Researcher: The target is a DUF7822 domain-containing protein, with this sequence: MANRCSLYAVDFAPSEGTKAKPLLLAEHAYDIPLAFKLLVSASPQISPSLDWPDEGEVAILGELAQGRERLFAFLDQLTNPLAQPLVEETKAFLTHPERQLSHILLEPFDIFQMTGPDSVTAITWLLEEIQHLDERLPHQIETTLVALQIPAPNSSKRLWPWQKPPKPRDPLQPLYDLGLGSWG

The starting minibinder is: NNEDIEKLFDSIKEYLKEIKRYLMDYLEDNDDDDDDDDDVRENIESMIRMVSGQLQMVDYERFKFFRENQ

Predicted structure:
């Protein structure tokens, strides 16, 4: 079973106390993708986990409307026509009236189990990264655009002689790596 | 010099992503339709988790480097 990062929309109702009705927006295997980091990047803070309540404060909470604006600004920089259907699908998904809750909750704890640092250190590092995400976005835009221009090789290069040939890469794989194919 | 270091991080990431893709392809090719050795499948999944963890650490080390050496 793959380790997964989950992303939820949640509502804070101050008069209702601590009960949330989370709406699962996406899951992503083995990685915390950039789209999820951008969505949680507006006023990000460490938060109690919904998926792992016994593990404590191992999630990150951000403001949905502002985080969505940050993600859409990034997506607008992906000008390659190949990206447009997934960009449009992402925007339609995240602007749907049923998903207009107040906050985004990022659940990365299962991903931390693959890394060397303990979860307290890992969540602290992740929050720091998210707080300074803008410093890396120009490089991420460039890397994505370059990757979209490279033809997916039907490569005959093998790491080992006994292995099957690698499958052709999906030309959309750079967008899936960002998390765009994960909605729903 | 920072441009060269950025390219070094990019190259390390691409190499690790290629290994990860290879391991993921192995699992897909040997899915539930075959009689797989459970120990072999678990070993491959463990390798995917290890490579994925290294990719996370490379991302974090790159982030730290460029914050500290703006």
């Amino acid at each position: 079973m793959a380790n997964r990062c989950s992303l939820y929309a949640v509502d804070f109702a101050p008069s209702e106390g601590t009960k949330a009705k989370p709406l699962l927006l996406a899951e992503h295997a083995y990685d915390i993708p950039l789209a999820f980091k951008l969505l949680v990047s507006a006023s990000p803070q460490i938060s109690p986990s919904l998926d792992w309540p016994d593990e404590g404060e191992v999630a990150i909470l951000g403001e949905l409307a502002q985080g969505r604006e940050r993600l859409f600004a990034f997506l607008d920089q992906l000008t390659n026509p190949l990206a447009q259907p997934l960009v449009e699908e992402t925007k339609a998904f995240l602007t749907h009236p049923e998903r207009q809750l107040s906050h985004i909750l990022l659940e990365p704890f299962d991903i931390f189990q693959m890394t060397g640092p303990d979860s307290v250190t890992a969540i602290t590092w992740l929050l720091e990264e998210i707080q300074h995400l803008d410093e890396r976005l120009p490089h991420q835009i460039e890397t994505t655009l370059v990757a979209l221009q490279i033809p997916a090789p039907n490569s005959s290069k093998r790491l080992w002689p006994w292995q099957k040939p690698p499958k052709p890469r999906d030309p959309l794989q750079p967008l899936y790596d960002l998390g765009l194919g994960s909605w729903g | 010099n920072n441009e060269d270091i950025e390219k070094l991080f990019d190259s390390i990431k691409e190499y690790l992503k290629e290994i990860k893709r290879y391991l993921m392809d192995y699992l897909e090719d040997n899915d539930d339709d075959d009689d797989d050795d459970d120990d072999v499948r678990e070993n491959i999944e463990s390798m995917i988790r290890m490579v994925s963890g290294q990719l996370q650490m490379v991302d974090y080390e790159r982030f730290k480097f460029f914050r500290e050496n703006q």

Modeller: Every structure and outcome here comes from computational prediction, and none from a laboratory measurement.

Researcher: Binder R21, in helix 1, hydrogen-bonds to the backbone of target K167 and rests against the similarly charged R169. What does R21S do?

Modeller: By the model, the mutant is about as likely to bind as the starting design, which remains the parent. Serine makes no lasting contact, and binder E18 loses its salt bridge to target R169. Relief from charge repulsion may offset those losses.

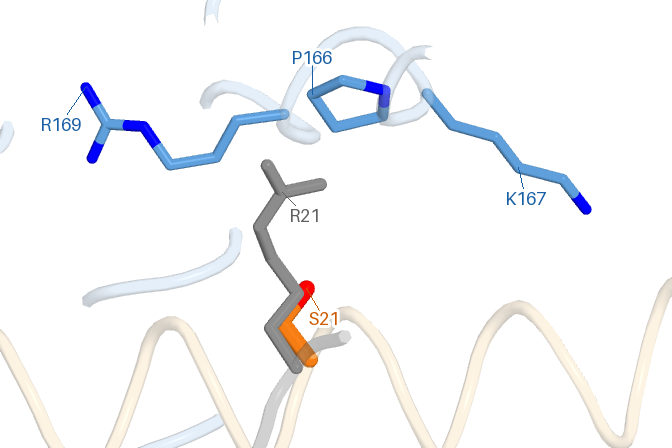
R21S is shown near target P166, K167 and R169, with the old side chain gray, the new one orange and target residues blue. In every panel, a dashed line is a polar contact in that particular model; the discussion ignores those that don't recur across predictions.

Researcher: Binder E6 forms a salt bridge with target R136 and hydrogen-bonds to H139, while binder F66, in helix 2, grazes that same arginine. How does E6R/F66Y fare?

Modeller: Binding becomes far less likely in the prediction. Neither new residue holds a contact, and binder E18 and K20 let go of target R169 and Y30, respectively. Reversing a charge beside target R136 is plausibly costly, though this mutant cannot separate the edits.

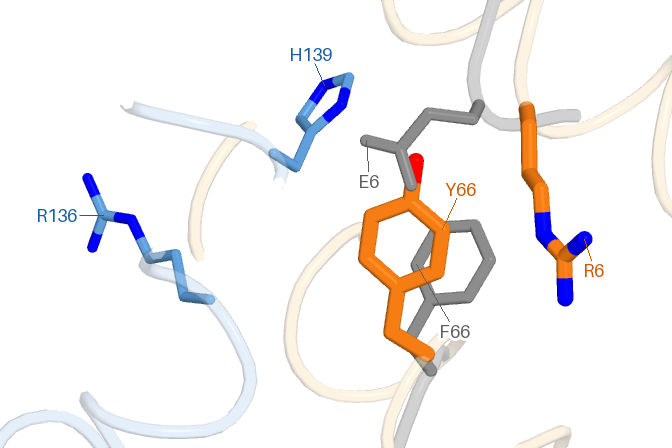
E6R/F66Y appears beside target R136 and H139.

Researcher: Y22 in binder helix 1 lies against target L159, Q163 and P166. What about Y22W?

Modeller: The predicted chance of binding hardly moves. Tryptophan keeps those neighbors and adds target R158, while binder E18 loses its salt bridge. This target loop seems to accommodate a larger ring without rewarding it.

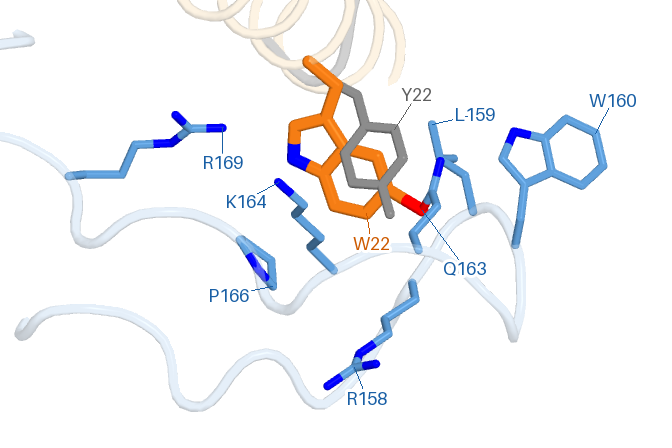
Y22W is drawn with the target loop, including R158, L159, Q163 and P166.

Researcher: And F66Y alone, at the binder position that brushes target R136?

Modeller: It is less likely to bind, by the model. Tyrosine finds no stable partner, binder Q56 loses target D31 and T115, and binder M57 loses target P117. The added hydroxyl may shift how helix 2 sits. The drop is smaller than with E6R/F66Y, suggesting that E6R does harm of its own.

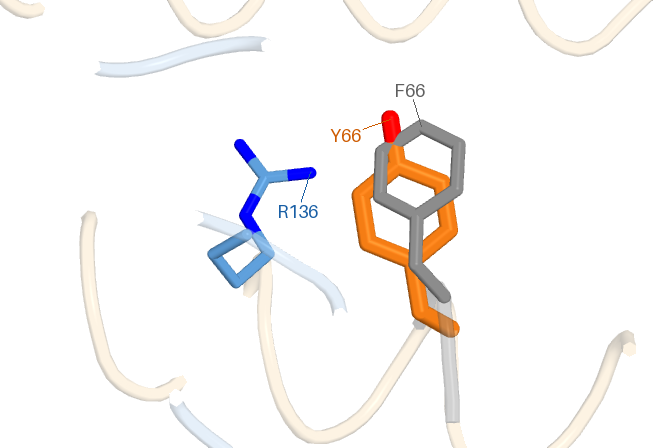
F66Y is shown with target R136.

Researcher: R49, in binder helix 2, leans on target N3 and M114. What happens with R49N?

Modeller: The model makes this mutant far less likely to bind. Asparagine touches target Y30 and M114 but not N3. Binder S52 also loses target M114, and binder E18 and Q56 lose their salt bridge and hydrogen bond. Arginine's long reach may help seat this helix.

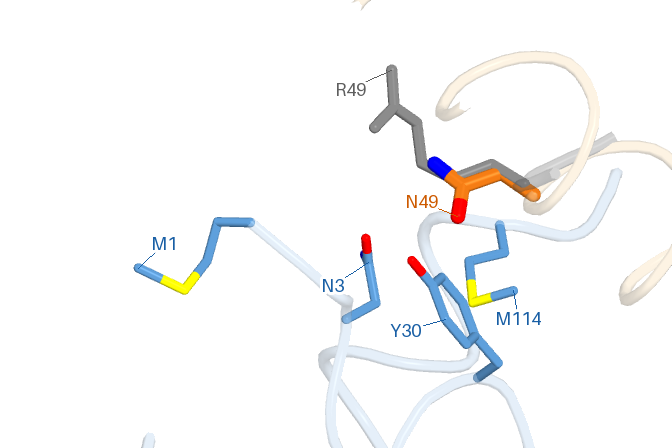
R49N is pictured with target M1, N3, Y30 and M114.

Researcher: Binder I19, in helix 1, only skims target L159. Does I19Q matter?

Modeller: Predicted binding is about as likely as before. Glutamine has no persistent target contact, so this marginal hydrophobic touch probably contributes little.

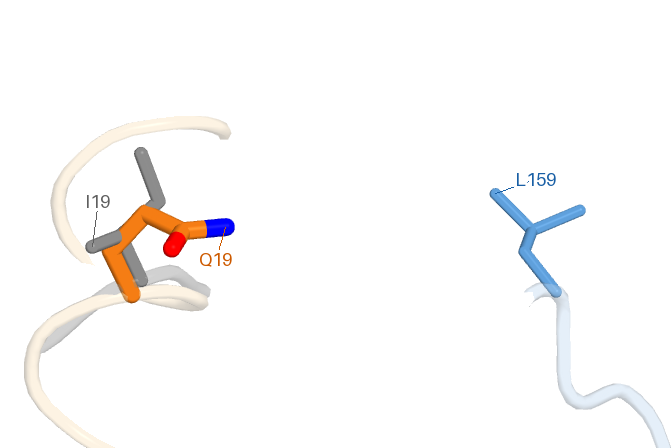
I19Q appears near target L159.

Researcher: Binder M57, in helix 2, nestles against target P117 and W125. How about M57F?

Modeller: That lowers the modelled likelihood of binding. Phenylalanine holds neither contact, and binder Q56 loses its hydrogen bond to target D31. A rigid ring may not fit where flexible methionine does, although both are hydrophobic.

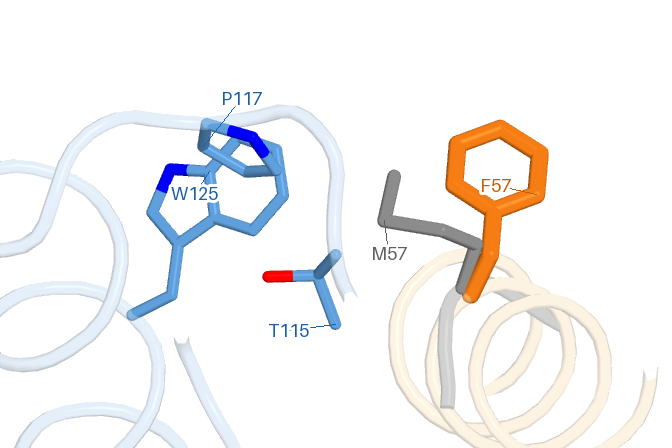
M57F is drawn with target T115, P117 and W125.

Researcher: E28 in binder helix 1 forms a salt bridge with target K167, and E45 in binder helix 2 just reaches target M1. What does E28P/E45P give?

Modeller: A design less likely to bind, according to the model. The salt bridge disappears, while binder P45 still grazes target M1. Proline lacks the backbone hydrogen that helices use for bonding, so distortion at either site could matter, as could the lost charges.

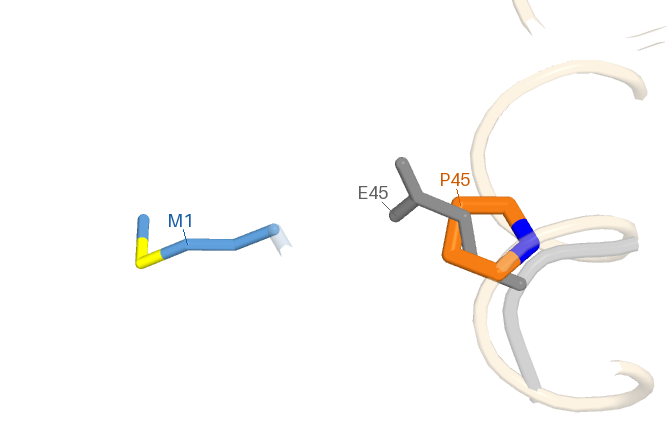
The E45P edit is shown next to target M1.

Researcher: Binder M24, in helix 1, sits against target Y30. What about M24L?

Modeller: The model sees essentially the same chance of binding. Leucine only brushes the ring, which suggests that close packing from this position is dispensable.

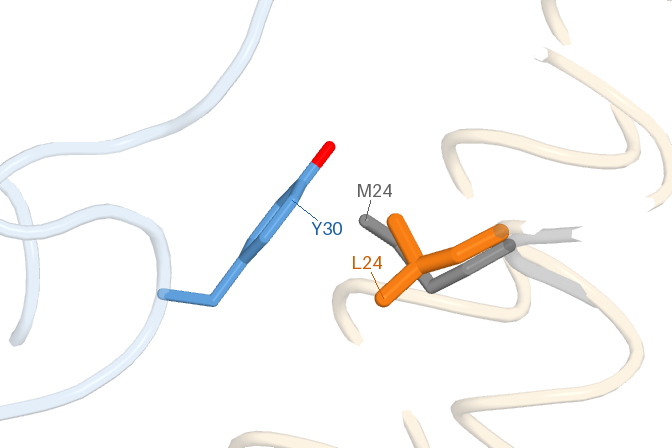
M24L is pictured beside target Y30.

Researcher: Returning to binder E45 and its faint contact with target M1, what does E45I do?

Modeller: Binding is predicted to be less likely. Isoleucine lightly touches target M1 and Y30, and binder R49 gains a hydrogen bond to target N3. Those contacts do not explain the decline.

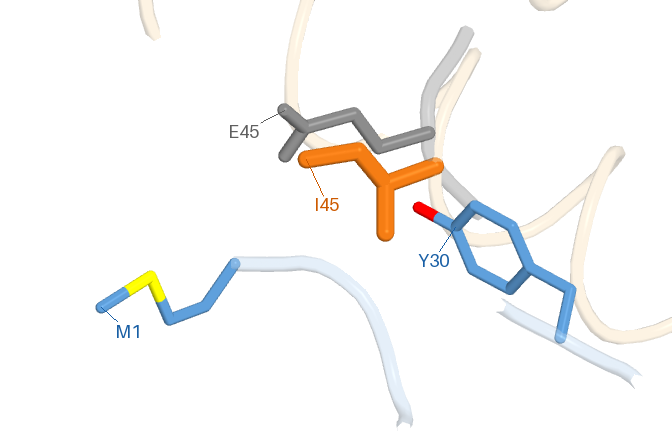
E45I appears with target M1 and Y30.

Researcher: Binder R62, in helix 2, lies against target R136, bringing positive charges close together. How does R62L do?

Modeller: It comes out less likely to bind in the model. Leucine scarcely reaches target R136. Binder R49 gains a hydrogen bond to the target M1 backbone, but binder K20 and Q56 lose target Y30 and D31. Arginines can stack despite their charges, so the packing may be worth more than the repulsion costs.

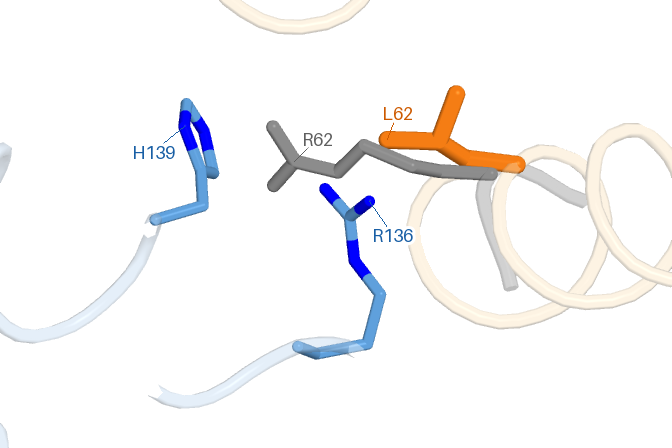
R62L is drawn near target R136 and H139.

Researcher: D10 in binder helix 1 hydrogen-bonds to target H139. What follows from D10Q?

Modeller: The computed likelihood of binding falls. Glutamine only grazes the histidine, and binder E6 loses its hold there too. Binder Q56 loses target D31, although binder R49 and Y60 gain contacts with target M1 and P117. The short, acidic aspartate may help position this end of the helix.

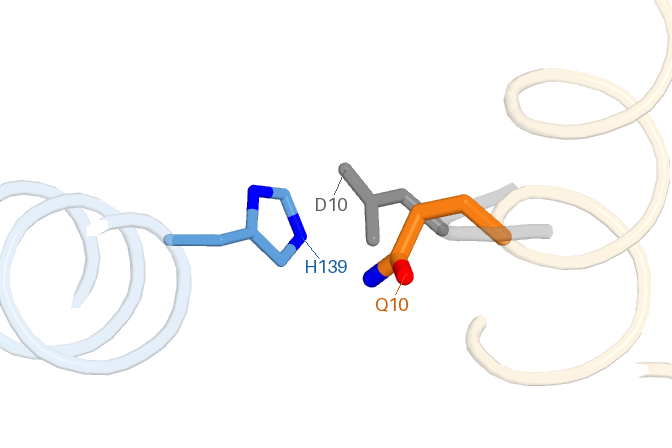
D10Q is shown alongside target H139.

Researcher: What if binder Y22, against target L159, Q163 and P166, becomes small and polar with Y22S?

Modeller: The mutant is about level with the parent in its predicted chance of binding. Serine hydrogen-bonds to target W160 and Q163, and binder I44 now meets target W162. Together with Y22W, this suggests an adaptable loop that can trade one set of contacts for another.

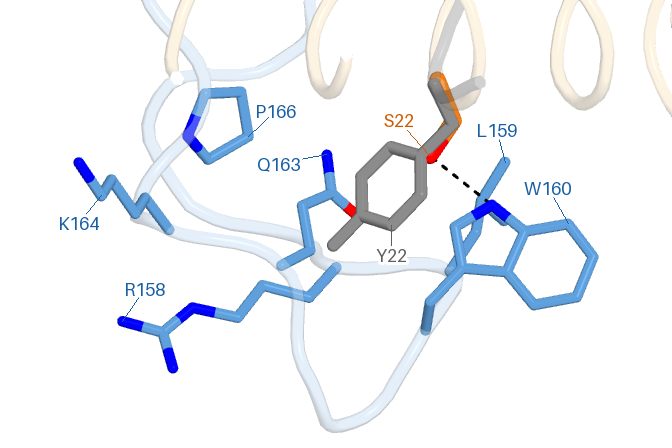
Y22S is pictured with the target loop, including L159, W160, Q163 and P166.

Researcher: Binder E28 pairs with target K167, while F63 in binder helix 2 rests on target E128, E129 and H132. What about E28R/F63Y?

Modeller: By the model it is less likely to bind, so the parent is still the starting design. Arginine trades the salt bridge for packing and a backbone hydrogen bond with target K167, and tyrosine loses target H132. Binder D25 and Y26 gain contacts, while binder K20 and Q56 lose some. Either the charge reversal or the added hydroxyl could be responsible.

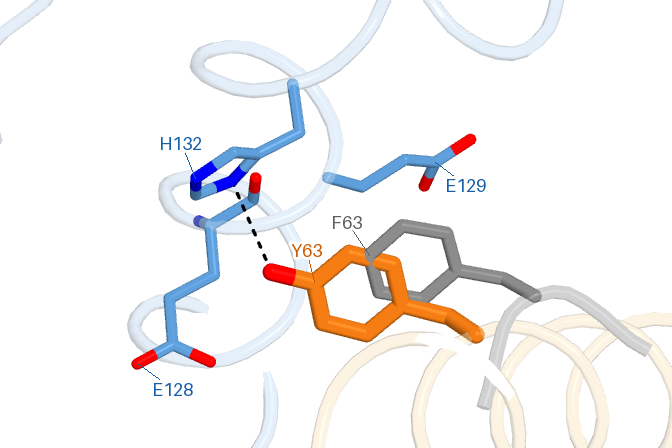
The F63Y edit appears with target E128, E129 and H132.

Researcher: In binder helix 2, K64 has no regular partner, while R67 forms a salt bridge with target E128 and touches H132. What does K64F/R67L do?

Modeller: This mutant is more likely to bind, by the model, and becomes the parent. Phenylalanine settles against target W125, and leucine keeps the H132 contact without the salt bridge. Binder Y60 gains packing with target L126 and E129 but loses its hydrogen bond to W125. Broader hydrophobic contact probably helps, though neither edit can take the credit alone. The bond from binder Q56 to target D31 also goes, so it appears nonessential.

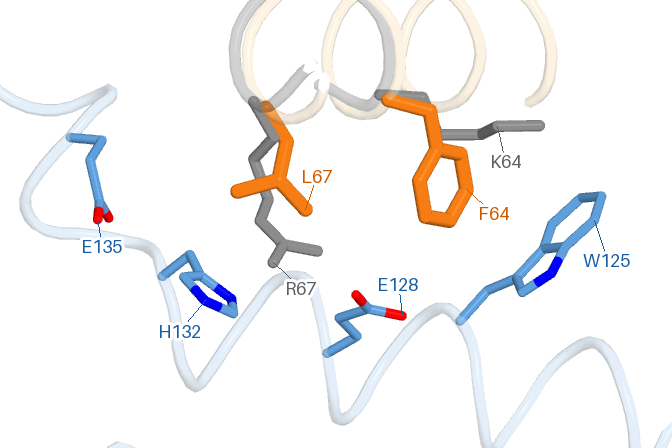
K64F/R67L is drawn with target W125, E128, H132 and E135.

Researcher: In that parent, Y60 of helix 2 lies against target W125, L126 and E129. How does Y60W compare?

Modeller: The model finds it more likely to bind, and the edit is kept. Tryptophan contacts target F112, T115, A122 and W125 and hydrogen-bonds to E129, although binder M57 loses target W125. The larger ring seems to fill this largely nonpolar patch more completely, while its NH can pair with the glutamate.

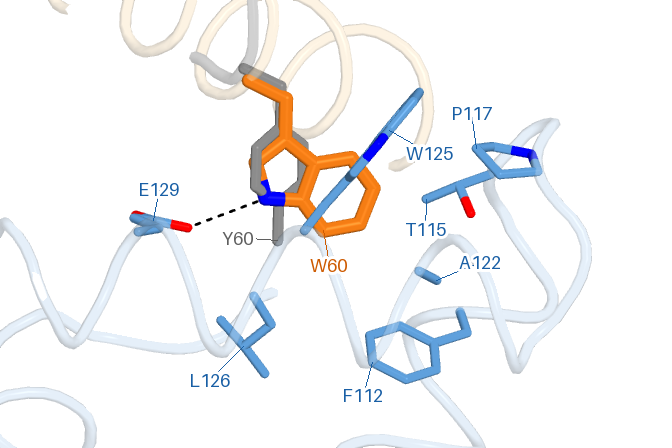
Y60W is shown among target residues including F112, T115, A122, W125 and E129.

Researcher: Which design is best overall?

Modeller: In these predictions, it is the one carrying Y60W/K64F/R67L: NNEDIEKLFDSIKEYLKEIKRYLMDYLEDNDDDDDDDDDVRENIESMIRMVSGQLQMVDWERFFFFLENQ

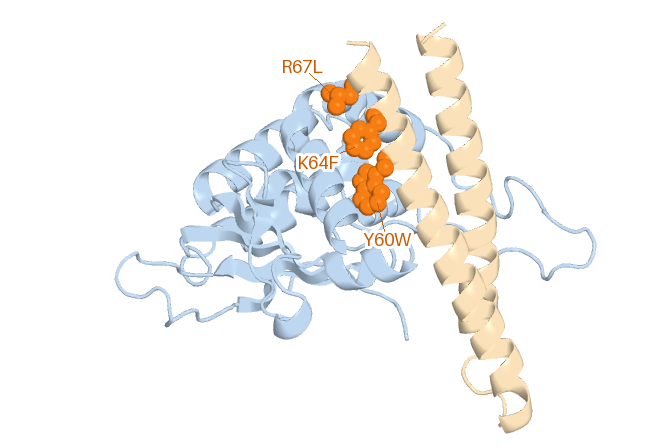
The final complex has the target in pale blue and the binder in pale orange, with side chains changed from the start as orange spheres.

Researcher: What does this target want from a binder?

Modeller: The predictions favor a hydrophobic face on binder helix 2, covering the target helix around W125. That means tryptophan at binder position 60, offering both bulk and a hydrogen bond, and phenylalanine at 64 with leucine at 67, supported only as a pair. Binder F63 lies against the same target helix. They also favor keeping the binder's flexible M57, its long arginines at 49 and 62, and its F66 and E45, despite the faint contacts of those two.

On binder helix 1, they favor acidic E6 and D10 facing the target's R136 and H139 patch. Binder E28 and D29 pair with target lysines, though their individual value is unresolved. Binder positions 19, 21, 22 and 24 tolerate the replacements tried, without gain.

The predictions argue against shortening binder R49, putting a rigid ring at 57 or adding a hydroxyl at 66. Helical prolines and reversed salt-bridge charges also look risky, on the evidence of combined edits. Hydrophobicity alone is no guide, since E45I and R62L both lower the predicted chance of binding. It seems to pay where the side chain fits the surface around target W125.